Designing a minibinder against a Rhizoctonia solani polysaccharide lyase

The target was a polysaccharide lyase family 14 protein from Rhizoctonia solani.

Target sequence: MLISTNPANVTLPTNFTLHALSKQDIWHPPEVPKGEEYNSPTYYVQYGPMQKFKSARVSICDMVGKMQYDQAGLIFLVNSQGLKDEKYESWFKTGVEIVDKNSTAKVMAAATPPGGFSDWGLFPLPSLNTGCINIEVQREEGGPGVFIYLHDGETKSLTRLVTWAFQKKFDKMLGVGAFVSRHNWAPGDAPFTGEPNYARFEGLTIDWSDWNGTTSQYHV

Starting binder sequence: DPEYHIIQVDKQPDPEDERREYEILDRILRELREEHGDRVRTRTFPPETPRQPLRVIVRIDPPAN

Here is the predicted structure of the unmutated complex.
Amino acid sequence: MLISTNPANVTLPTNFTLHALSKQDIWHPPEVPKGEEYNSPTYYVQYGPMQKFKSARVSICDMVGKMQYDQAGLIFLVNSQGLKDEKYESWFKTGVEIVDKNSTAKVMAAATPPGGFSDWGLFPLPSLNTGCINIEVQREEGGPGVFIYLHDGETKSLTRLVTWAFQKKFDKMLGVGAFVSRHNWAPGDAPFTGEPNYARFEGLTIDWSDWNGTTSQYHV
Amino acid sequence: DPEYHIIQVDKQPDPEDERREYEILDRILRELREEHGDRVRTRTFPPETPRQPLRVIVRIDPPAN
């Protein structure tokens, strides 16, 4: 069963700009009690059966955010109950992130396995600075994992293997979405300035085995 | 080709934070309309579930020329 979080009567293009206003992240460290972790809704393009997913790719361009933990990327909600699943208990994500107070940008891949806590890994930006990063997420052939690749011109680097994501026992839904994140305002942060984080997404493609997502086409 | 923006306003426990999110939304929409004029079309979609954000989708048509 295919479920979309897109608003009814809207066809999403493969090119779009996504904005995050404030207090949006998905992260569960062990010091935060379950249910008190940072959660934000992500913009989902599609939900589909876990075992039908093949791959996703996108170019993420011109993220404007400069605050630590500003993010733009793809997120995958693993074995989700679909639209009504508001807990985000297991997921992985990848994209670009501002990783420090000097506004250093890196490619990021992060994950939270079922019953576990979040971790992340960082990878340098591509040496060809086109203003975009090109991310590909590919299901492991014949295994339970998923590979995350970064393209740099003609080269393709493996940035992360998520070993647990496609275990055969996971028979619910995979939520696949684009997201932009702004870490929560903490007490003592600079006053809310009204400057959102945003990024342009180009060529978003999600491939499923023997099945295509279905959307209704309407005009705004 | 039309340009699309998607803006999400998350539910905030503190009403002051929620008010600030709406102020940012209004500013973004104002700036887009100032830049693109009558080529801007907007639709606002209320949350369908308790935790789903309010979503605004903006379509900006290309110039007539």

All complex structures and effects on binding were computed predictions, not measurements.

The first design combined F45->Y in the binder's second strand with I57->G in its third. Both original residues lay against target P7, and F45 also touched target V10. Predicted binding was far weaker, with no reliable placement of the binder. Glycine removes packing and favors strands poorly, so it may have loosened the sheet, though the tyrosine could also have contributed.

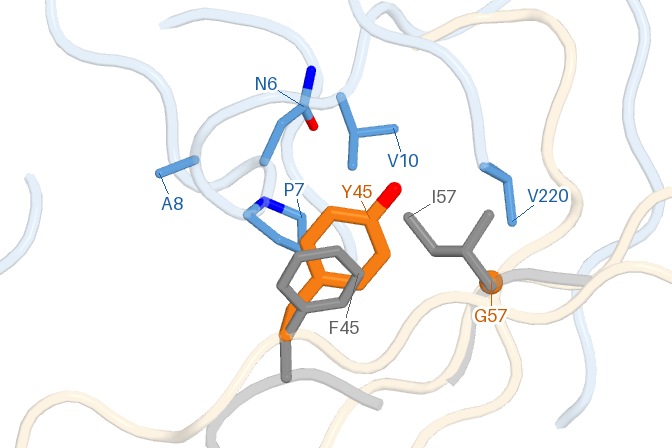
F45->Y and I57->G overlaid on the parent's pose, with old side chains gray, new ones orange, and target N6, P7, A8, V10 and V220 blue. Throughout, dashed lines are the polar contacts of just the one model drawn; some don't hold up in repeat predictions, and the text doesn't count them.

Next came I7->Q in the first strand, where isoleucine rested on target H19, and T42->M in the second, where threonine grazed target V220. The design ranked far lower, and its binding position was uncertain. Losing a hydrophobic side chain beside the histidine ring was one plausible cause.

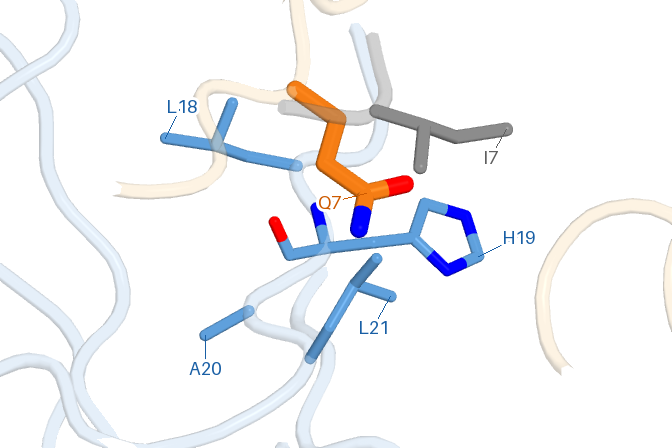
I7->Q overlaid on the parent's pose, near target L18, H19, A20 and L21.

D17->G and E21->P in the helix were tried with F45->D. Binder D17 had formed a salt bridge with target K23, E21 had contacted target L21 and S22, and F45 had covered target P7 and V10. The set was predicted to be severely damaging, and no convincing complex emerged. Glycine and proline both tend to destabilize helices, while aspartate suits a nonpolar patch poorly.

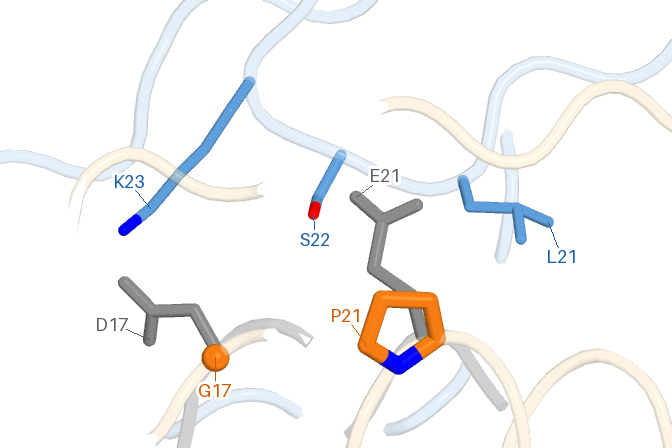
E21->P and D17->G overlaid on the parent's pose, near target L21, S22 and K23.

I7->L and Q8->H changed first-strand residues touching target H19 and Y43, while R27->F replaced a helix arginine bonded to target G194 and E195. Predicted binding was essentially unchanged, and the starting design remained the parent. Leucine touched target H19 and L21, histidine kept Y43, and phenylalanine only brushed G194. The arginine's salt bridge therefore seemed dispensable.

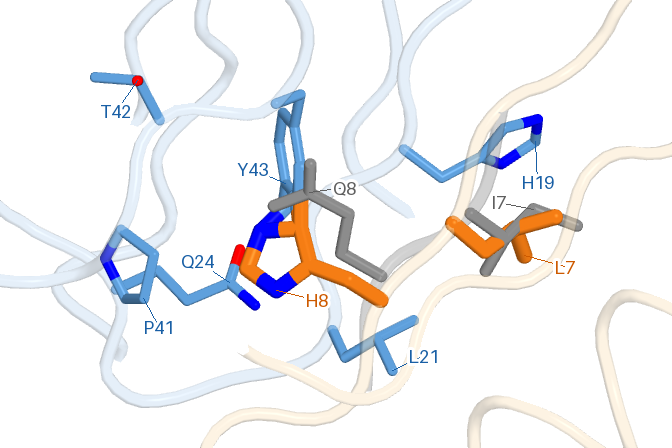
Q8->H and I7->L with target H19, L21, Q24, P41, T42 and Y43.

The loop substitutions D10->A and P13->R accompanied R27->S. Binder D10 had hydrogen-bonded to target Q24, P13 had no steady partner, and R27 had held target G194 and E195. This design ranked higher and became the parent. Alanine met target P41, the new arginine formed a salt bridge with target E36, and serine made no lasting contact. Either new interaction may have outweighed the losses.

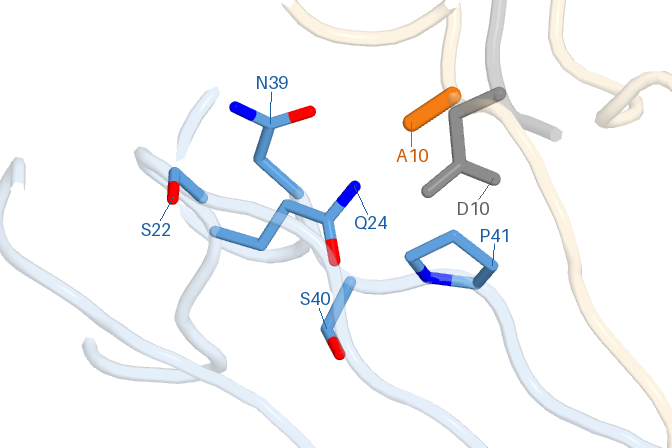
D10->A with target S22, Q24, N39, S40 and P41.

I7->L, beside target H19, was then paired with E21->A, removing a glutamate that touched target L21 and bonded to the S22 backbone. The pair was predicted to strengthen binding and was carried forward. Leucine kept target H19 and alanine settled against S22, while binder Q8 and Q12 gained hydrogen bonds to target Y43 and S22. A small, helix-favoring residue may have fitted this spot more easily.

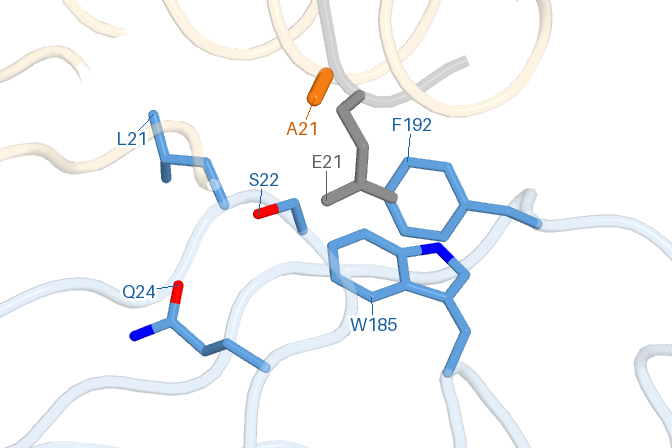
E21->A with target L21, S22, Q24, W185 and F192.

E48->Y changed a loop residue with no steady partner, and R55->N shortened a third-strand residue that touched target Y43 and bonded to its backbone. Predicted binding was stronger, and both substitutions entered the parent. Tyrosine lay against target L83 and K84, while asparagine still touched Y43 without the hydrogen bond. The aromatic ring probably added useful packing against the leucine and the lysine's hydrocarbon stem.

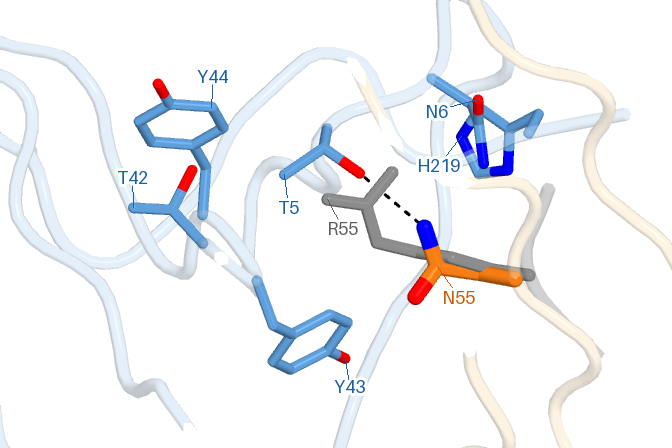
R55->N with target T5, N6, T42, Y43, Y44 and H219.

The next design combined I24->N in the helix with P46->G and R51->Q in a loop. The isoleucine had touched target L21 and W185, and the proline had grazed N6. The arginine had lain against target G35, Y38, E86 and Y88, bonding to the E86 backbone. The design ranked far below the parent. The binder shifted, and although asparagine bonded to the backbone of target L21, neither new loop residue found a steady partner. Losing the arginine's broad contact was a likely contributor.

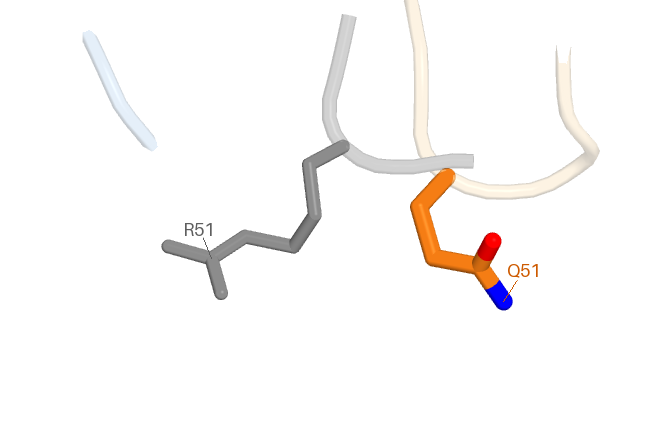
R51->Q, with the parent overlaid on the new pose and no target residue close enough to draw.

Q8->F was tested with R51->K, again replacing the arginine beside target Y38, E86 and Y88. Binder Q8 had touched target L18, hydrogen-bonded to Q24, and paired its backbone with H19 and L21. The substitutions were predicted to weaken binding greatly. In a shifted pose, phenylalanine met target P41 and T42 instead, and lysine kept only E86. The bulky ring may have disrupted strand pairing, and lysine lacks arginine's flat guanidinium group for lying against tyrosines.

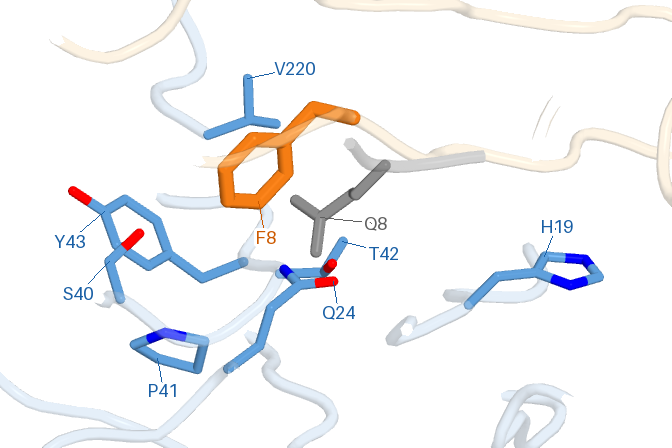
Q8->F with target H19, Q24, S40, P41, T42, Y43 and V220.

The same R51->K substitution was also combined with L7->I and A10->P. The leucine had touched target H19, while the alanine had touched N39 and made a backbone hydrogen bond to S22. Predicted binding was much weaker. The binder moved, leaving isoleucine on target H19 and L21, proline on Q24 and N39 without the S22 bond, and lysine with no steady partner. Proline's missing amide hydrogen may have mattered, and positive charge alone seemed insufficient at position 51.

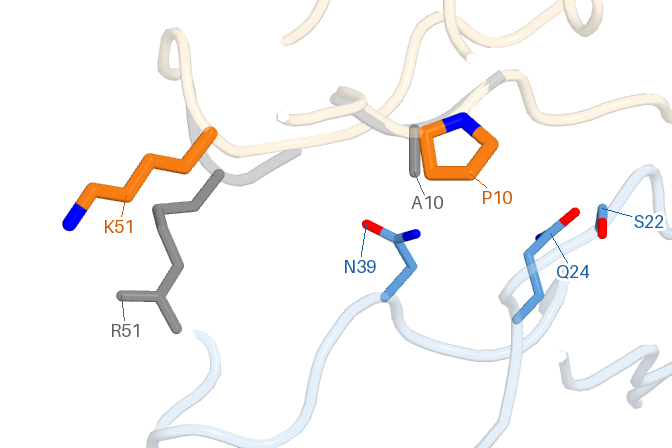
R51->K and A10->P, with the parent overlaid on the new pose and target S22, Q24 and N39 drawn.

Y4->D replaced a first-strand ring resting on target P13 and F16, and D17->N altered a residue that by now only skimmed target K23 and W185. The design ranked lower. Aspartate kept the backbone bond to target T17 but lost the ring's packing, and asparagine just reached F192. Uncovering the nonpolar patch was the likelier cost.

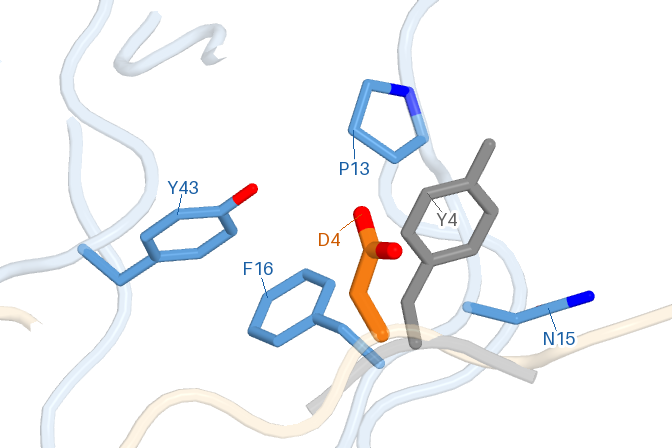
Y4->D with target P13, N15, F16 and Y43.

H5->Y and K11->T followed. The first-strand histidine had touched target T17 and hydrogen-bonded to H19, and the loop lysine's backbone had bonded to target N39. Together the substitutions were predicted to be damaging. Tyrosine retained only target T17, and threonine scarcely reached N39, so either lost hydrogen bond could have been responsible.

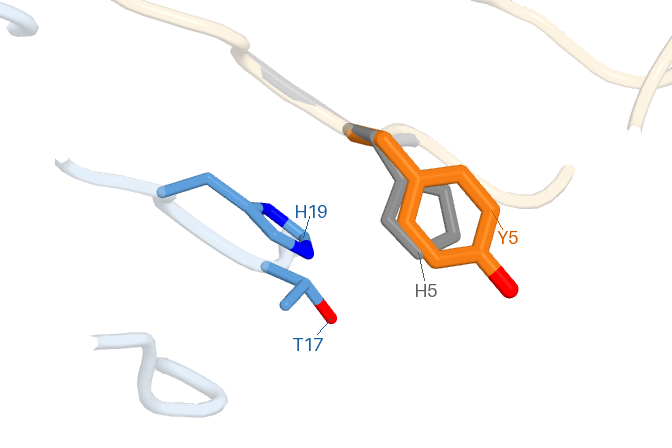
H5->Y with target T17 and H19.

I6->Q changed a first-strand residue nestled among target F16, L18 and Y43, while T49->L changed a loop residue that touched target K84 and hydrogen-bonded to E86. Predicted binding was weaker. Glutamine preserved the strand pairing but lost target F16, and leucine kept its neighbors without the hydrogen bond. A polar group in a hydrophobic cluster and the missing hydroxyl were both plausible penalties.

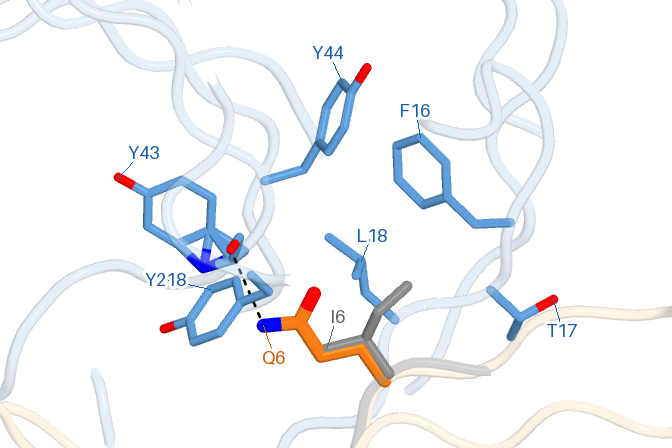
I6->Q with target F16, T17, L18, Y43, Y44 and Y218.

V9->F and P46->Y placed rings where a first-strand valine had touched target L21 and a loop proline had grazed target N6. This design ranked below the parent. Phenylalanine still met target L21, and tyrosine brushed the target's N-terminus. Binder A21, I28 and F45 all lost contacts, suggesting that the added bulk disturbed nearby packing.

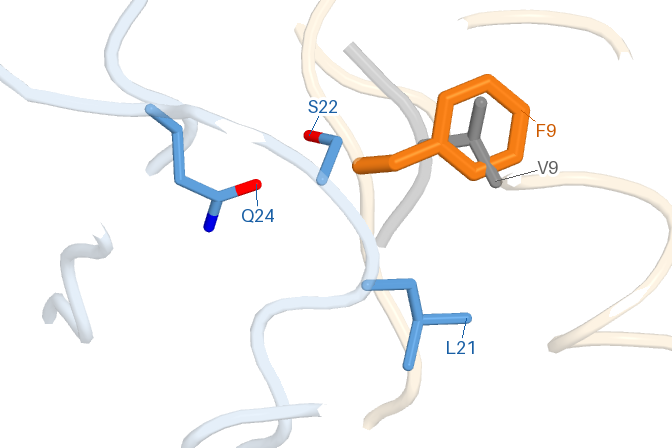
V9->F with target L21, S22 and Q24.

A21->S added a hydroxyl to the helix residue against target S22, and R43->L replaced a second-strand arginine in faint contact with target V10. The pair was predicted to weaken binding. Serine hydrogen-bonded to target L21 and S22, and leucine had no steady partner. The pose shifted and binder Q12 lost its bond to target S22, so the new bonds may have displaced a better arrangement.

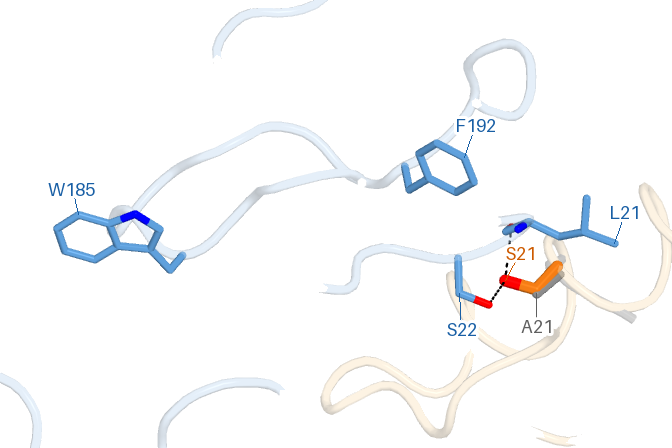
A21->S with target L21, S22, W185 and F192.

D17->I changed the residue skimming target K23 and W185, while R51->D reversed the charge beside target G35, Y38, E86 and Y88. The design ranked lower. Isoleucine made fuller contact with target K23 and W185, but aspartate engaged nothing steadily. As with glutamine and lysine at position 51, lost arginine packing probably mattered, here perhaps compounded by repulsion from target E86.

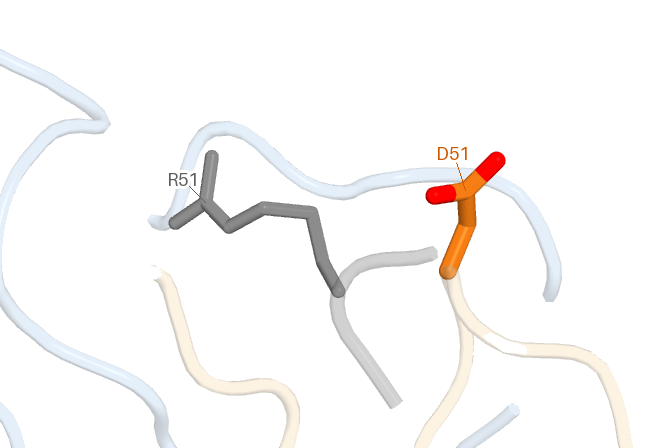
R51->D, with the parent overlaid on the new pose and no target residue close enough to draw.

The best design overall carried I7->L, D10->A, P13->R, E21->A, R27->S, E48->Y and R55->N. It ranked far higher than the start, and its interface was predicted with confidence.

Final binder sequence: DPEYHILQVAKQRDPEDERRAYEILDSILRELREEHGDRVRTRTFPPYTPRQPLNVIVRIDPPAN

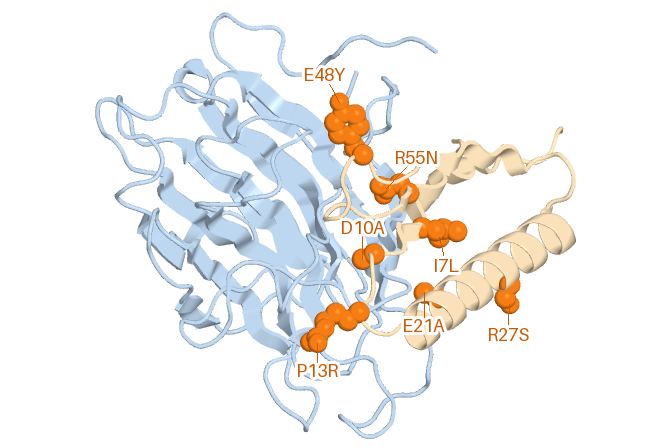
The final complex, with the target pale blue, the binder pale orange and the substituted side chains as orange spheres.

Taken together, the predictions favored a binder whose first strand paired with the backbone of target T17, H19 and L21. Along that strand they favored an aromatic ring at position 4 against target P13 and F16, histidine at 5 bonding to target H19, aliphatic residues at 6, 7 and 9, and glutamine at 8 reaching target Q24. Binder A10, K11 and Q12 continued the hydrogen bonding to target S22, K23 and N39. In the helix, a small alanine suited position 21, while I24, L25 and I28 gathered around target L21.

Further along the binder, the favored residues were F45 against target N6 and V10, Y48 against target L83 and K84, T49 bonding to target E86, N55 beside target Y43, and R51 against target Y38, E86 and Y88. Every design that replaced R51 ranked lower. The predictions also argued against polar residues at the hydrophobic contacts, large rings such as phenylalanine at 8 or 9, and new glycines or prolines near the interface. Because substitutions always came in groups, each of these single-position preferences remained an inference.